Mutational analysis of a minibinder against the flagellar chaperone FliS

Target, the flagellar secretion chaperone FliS from Xanthomonadaceae (possibly a single domain): MTNRTKGTPIPVCEPDPHAQVALLLQGAVHRGHIAGRALQSKDAKGCARAVMSALRIIDTLHAALDPRAGEIANRLQYLYSYVALRMLEGHGSSDPVPIAEATQLLAEIASGWAAIPLEQRAGPAIAA

Starting binder, 76 residues: DDDEERIERIAREFGVDPDSEEFESGAEFYLGLVRWLGLDSNEAEEALRDMLLRRKRLRDGTFSFAEAARDFEEER

This is the structural model for those sequences.
């Protein structure tokens, strides 16, 4: 069912909500790595820029959560707040350890998100 | 200026209740930018407005995740 059924994604270049959240999570992880490397190279300005970019992505993910969606949404809400504070603390103290911790937590969230079975994927309200 | 006055003024601009968790997280975001990342107040205000606008669009159903992902990718 490849060619005939129009599985070809020509008009479907827009990612579904699950894929969009996955891209944001991957983007935040990437910026966490950039921030950590910038600190190790004593590039404080590069670190601040990467942390700001990561914070904007994390806030978007946080704000898209529906706190009424249950326990998983509450856990993610806490984790996103924690990650944001740890990144700020790492930059403010010139210490890459909090940034590495925050980045690892984001990577774990991204991994769990990618592992959700297709049939259980919800819209953006749970995804963030 | 007083950071708290700026934050409250901007939050009020978007109808955010000062006793809400949304206000608290916005204040933490702003203060993090100014006090930890060293942004000047005008840059931090612009970032806070941008954040509150995204939150408003999420509530109104007009937010585009595809557009946001594209914008974040263009930053680097």

The site was almost entirely helical. Target L24, V51, M52, L55, I57, A64 and L88 offered nonpolar surface, interspersed with polar residues including R31, S53, R56, D59 and T60. The binder faced it with helices 2, 3 and 4. All structures and binding effects below were computed and would need confirmation by experiment. Each variant was built on, and compared with, the best design so far, termed the working design.

1. R55→K + F65→Q + E75→Y was predicted to make binding much weaker. Binder R55 and E75 had formed salt bridges with target D59 and R56, while F65 lay against target Q20, L24 and A64. The variant could not be placed reliably, perhaps because it disturbed ionic and nonpolar contacts together.

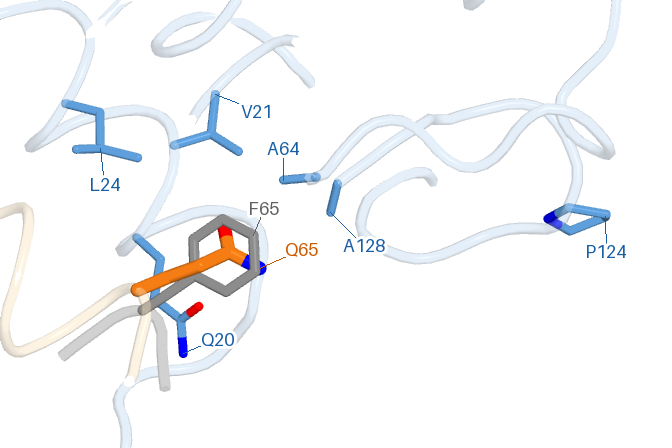
F65→Q beside target Q20, V21, L24 and A64, with the old side chain gray, the new one orange and target residues blue. Throughout, dashed lines are the polar contacts of just the one model drawn; only those that persist from model to model count as bonds in the text.

2. With R54→E + A66→V + E73→R, much of the predicted affinity was lost. Binder R54 had paired with target D59 and hydrogen-bonded to T60, despite lying near the positive R56; the other two positions contributed little contact. No dependable complex emerged, though glutamate might be expected to repel target D59.

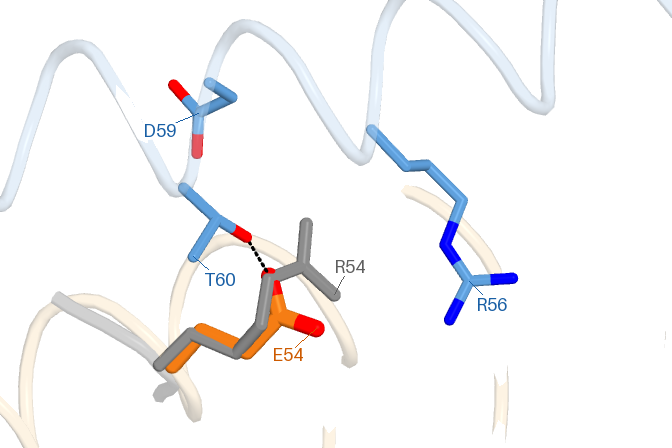
R54→E with target R56, D59 and T60.

3. Our calculations indicated that L37→N + D50→E + L58→T disfavored complex formation. Binder L37 had nestled among target V51, M52, L88 and H91, L58 had covered target A63 and A64, and D50 had paired with target R56. The binding mode became uncertain, plausibly because polar side chains replaced two leucines on nonpolar surfaces.

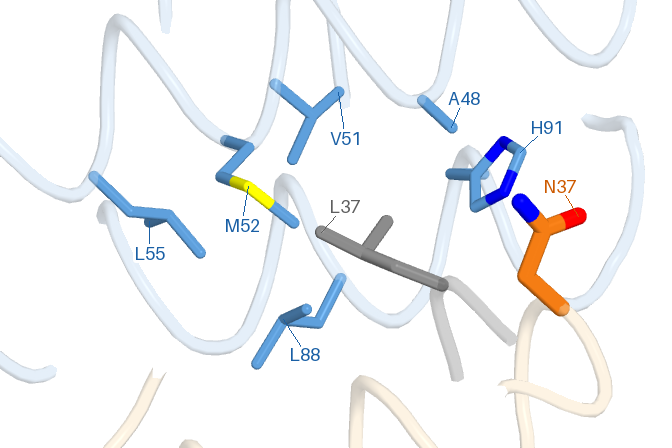
L37→N among target A48, V51, M52, L55, L88 and H91.

4. L37→I + L58→Y would, on this prediction, weaken binding. Isoleucine preserved hydrophobicity but moved the branch toward the backbone, while tyrosine put a bulky ring where leucine had met two target alanines. The position of the binder was again unresolved, suggesting that shape mattered at one or both sites.

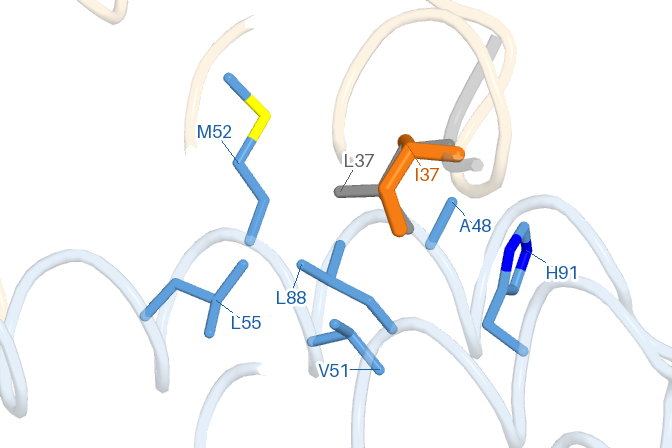
L37→I among target A48, V51, M52, L55, L88 and H91.

5. As a result of G32→F + W36→K + R76→W, computed affinity fell. Binder W36 had rested on target L88, E89 and G92, whereas G32 and R76 had only grazed target L88 and R31. No convincing arrangement was found; either a charge at position 36 or the added rings could have been responsible.

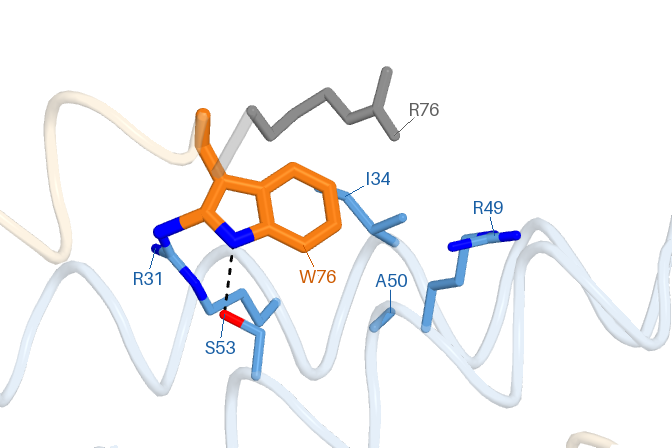
R76→W near target R31, I34, R49, A50 and S53.

6. The calculations indicated that W36→L + A69→L favored complex formation. Binder L36 retained the contact with target L88 and the backbone hydrogen bond to H91. Where A69 had scarcely reached target L24, leucine engaged Q20, L23 and L24. This fuller packing was a likely explanation, although neither mutation was tested alone. Both entered the working design.

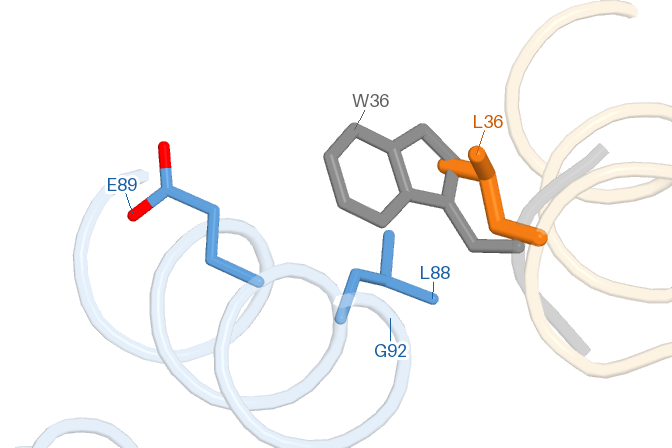
W36→L with target L88, E89 and G92.

7. M51→Q + F72→A was expected to make binding weaker. Binder Q51 still touched target D59, but A72 gave up the ring's packing against target L24, R56 and I57, and the backbone hydrogen bond to R31 disappeared. Salt bridges from binder D50 and E75 to target R56 also broke, as did binder R54's bond to target T60, suggesting a wider loosening.

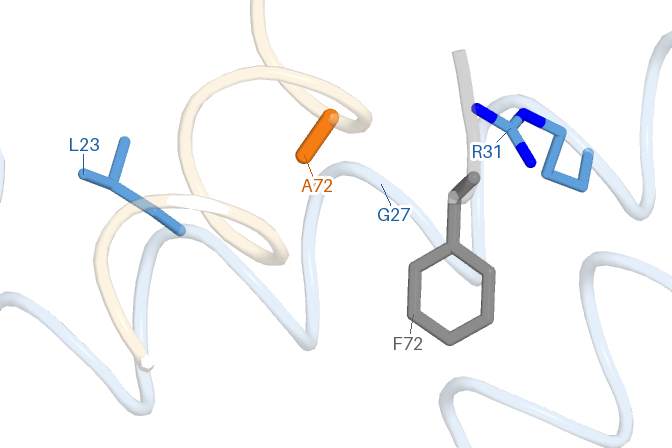
F72→A with target L23, G27 and R31, the old binder superimposed on the new pose.

8. Predicted affinity dropped sharply with F29→W + L37→M + R54→Y. These mutations enlarged the binder ring facing target L55, reshaped the side chain between target A48, V51, M52, L88 and H91, and removed the arginine bonded to target T60. Without a trustworthy model of the complex, their effects could not be separated.

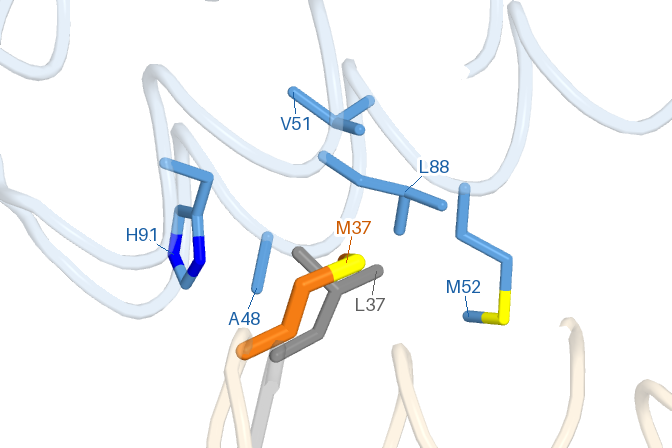
L37→M among target A48, V51, M52, L88 and H91.

9. Our calculations indicated that D50→E + F72→A strongly disfavored the complex. Binder D50 and F72 had both contacted target R56, by charge pairing and packing respectively. The variant had no well-defined orientation. As in variant 7, alanine probably left too much of the surface around target I57 uncovered.

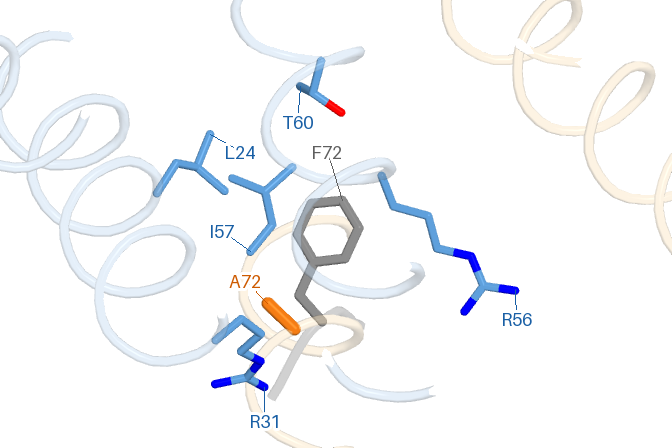
F72→A with target L24, R31, R56, I57 and T60.

10. On this prediction, R54→F + L69→P would make binding far weaker. Phenylalanine could not reproduce binder R54's hydrogen bond to target T60, and proline might have kinked helix 4 where L69 met target Q20, L23 and L24. Both explanations remained inferences, since the modelled placement was unreliable.

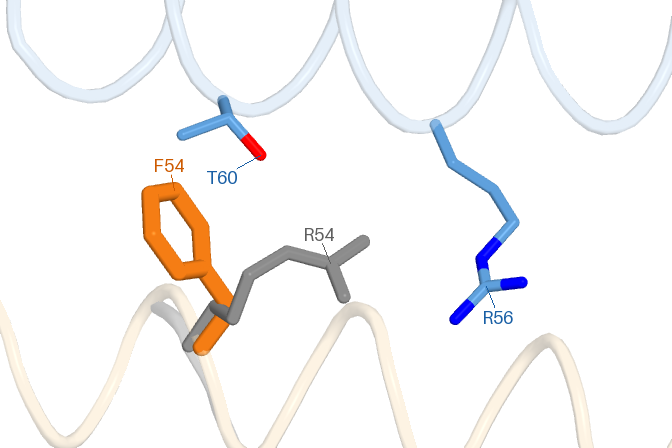
R54→F with target R56 and T60, the variant superimposed on the earlier design's pose.

11. As a result of E4→M + F63→Y + E73→A, a large gain in affinity was predicted. Binder position 4 had no persistent target contact before or after, position 73 still only brushed target R31, and position 63 ceased to pack against target T60. Elsewhere, binder L58 left target A63 and A64 for T60, binder F65 also reached T60, and binder A47 met target M52. The mutated residues' own contacts did not explain the gain, which may have reflected this repacking. All three mutations were carried forward.

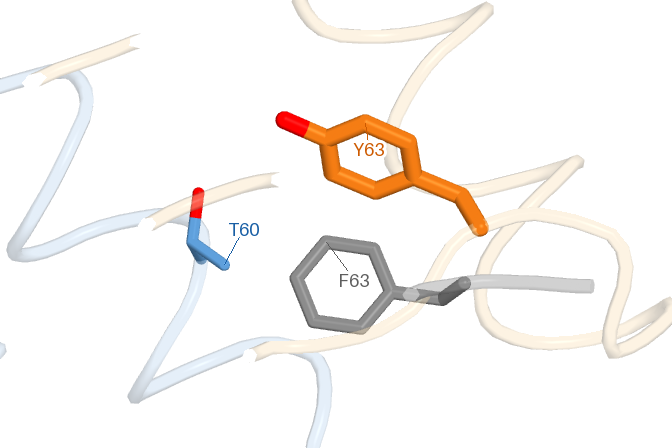
F63→Y beside target T60.

12. R54→K + A68→K + E74→M was calculated to disfavor complex formation strongly. Lysine preserved binder R54's charge near target R56, but not its shape. Binder A68 had lightly touched target L24 and T60, so a long, charged replacement may have crowded them; E74 had no lasting contact. No credible binding mode was obtained.

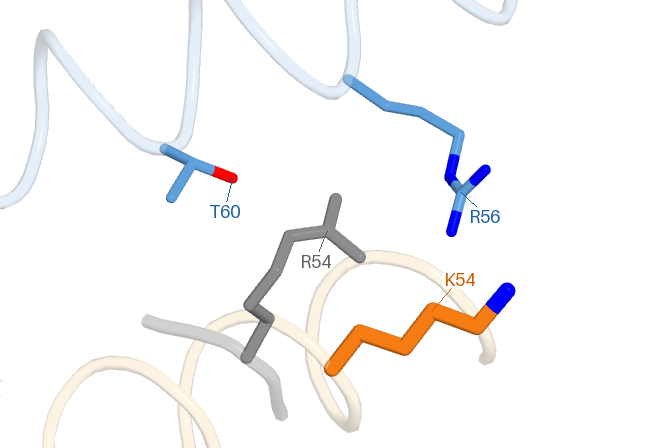
R54→K with target R56 and T60, the variant superimposed on the earlier design's pose.

13. L39→A + A66→V was predicted to make binding much weaker. Binder V66 added target Q20 to its existing contact with E14, but shortening loop residue L39 removed its contact with target M52, and binder A47 lost M52 as well. Uncovering that methionine may have been costly, although valine, a poor helix former also present in variant 2, could have contributed.

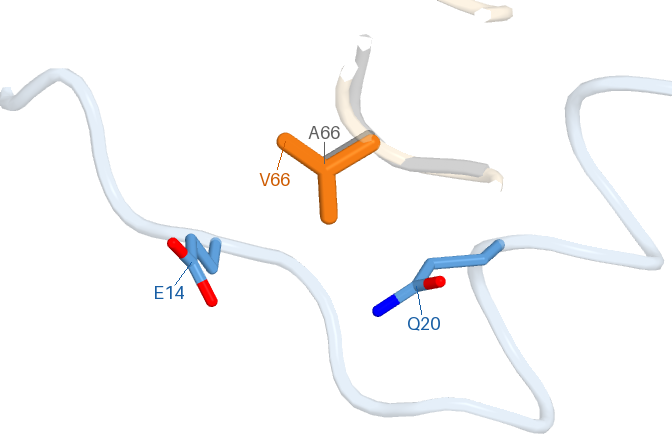
A66→V with target E14 and Q20.

14. Computed affinity was greatly reduced by R54→E + L69→I. Reversing the charge of binder R54 should have eased repulsion from target R56, but would place an acid near target D59. Isoleucine might also have fitted target Q20, L23 and L24 less well than leucine. The complex was too uncertain to distinguish these possibilities.

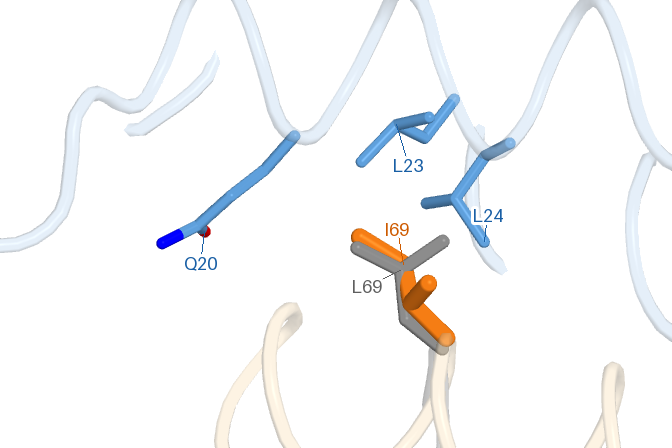
L69→I with target Q20, L23 and L24.

15. Our calculations indicated that D50→E + F72→M favored complex formation. Binder E50 lost the salt bridge to target R56. Binder M72 exchanged packing on target L24 and R56 for G27 and R31, keeping I57 and the backbone hydrogen bond to R31. Binder L36 and R54 gained contacts with target E89 and R56, respectively, while binder A47 left target M52. Comparison with variant 9, albeit on a different background, suggested that flexible methionine filled a space that alanine could not. Both mutations joined the working design.

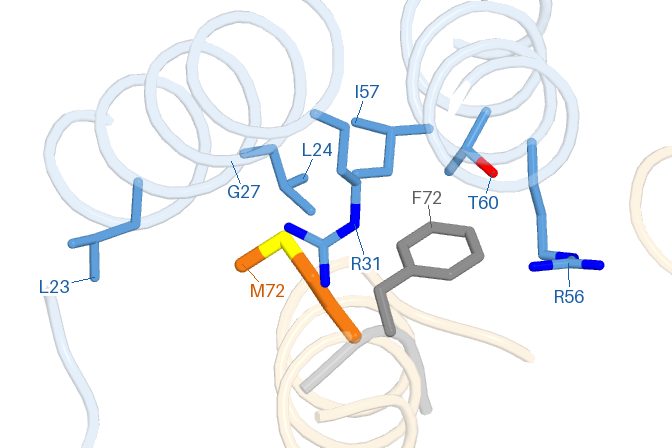
F72→M with target L23, L24, G27, R31, R56, I57 and T60.

16. Y63→H + F65→Y would make binding considerably weaker, according to the prediction. Binder Y63 had been marginal to the interface, whereas F65 contacted target Q20, V21, L24, T60 and A64. The variant found no settled position, possibly because this largely nonpolar patch could not accommodate an added hydroxyl.

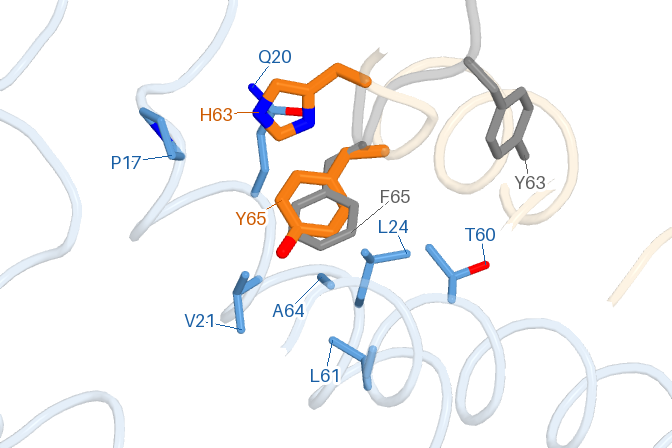
F65→Y, from Y63→H + F65→Y, with target P17, Q20, V21, L24, T60, L61 and A64.

17. With R54→M + F65→M, the predicted loss of affinity was large. Methionine offered neither binder R54's hydrogen bond to target T60 nor F65's flat ring against target V21, L24 and A64. No reliable complex was modelled. Together with variants 1 and 16, this suggested a preference for phenylalanine at position 65.

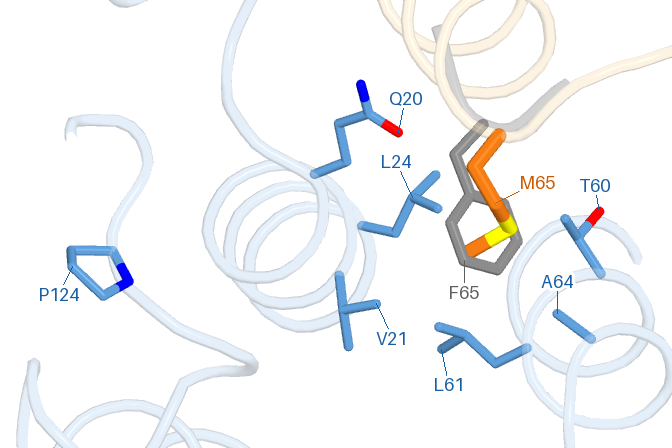
F65→M with target Q20, V21, L24, T60, L61 and A64.

The best design overall was variant 15, carrying E4→M + W36→L + D50→E + F63→Y + A69→L + F72→M + E73→A. It had a confidently modelled interface and was predicted to bind far better than the starting binder.

Final sequence: DDDMERIERIAREFGVDPDSEEFESGAEFYLGLVRLLGLDSNEAEEALREMLLRRKRLRDGTYSFAEALRDMAEER

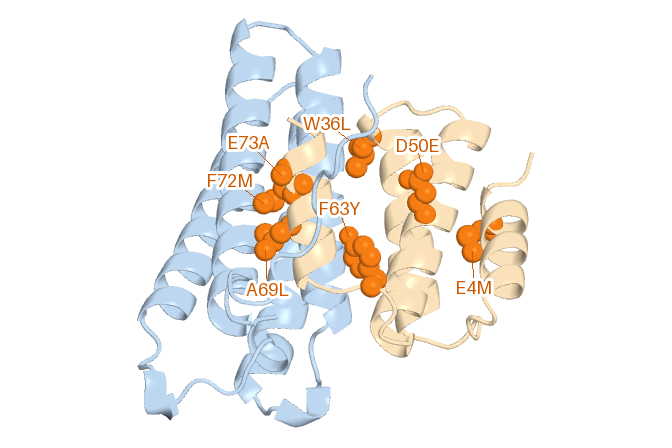
The final complex, with the target pale blue, the binder pale orange and side chains differing from the start as orange spheres.

The predictions favored closely fitted nonpolar side chains in two regions. On binder helix 2, L36 and L37 covered the target surface around V51, M52, L88 and H91, supported by F29 on target L55 and L33 on target M52. On helix 4, they favored F65 over target V21, L24 and A64, L69 over target L23 and L24, and a substantial side chain such as M72 near target G27 and I57. The polar contacts retained were binder R55 with target D59, binder R54 with target T60, and binder E75 with target R31, S53 and R56; the salt bridge from binder position 50 appeared dispensable.

The calculations argued against replacing binder R54, L37, L58 or F65, against proline or isoleucine at 69, and against alanine at 39 or 72 or valine at 66. Because every variant combined mutations, these preferences remained inferences about individual positions.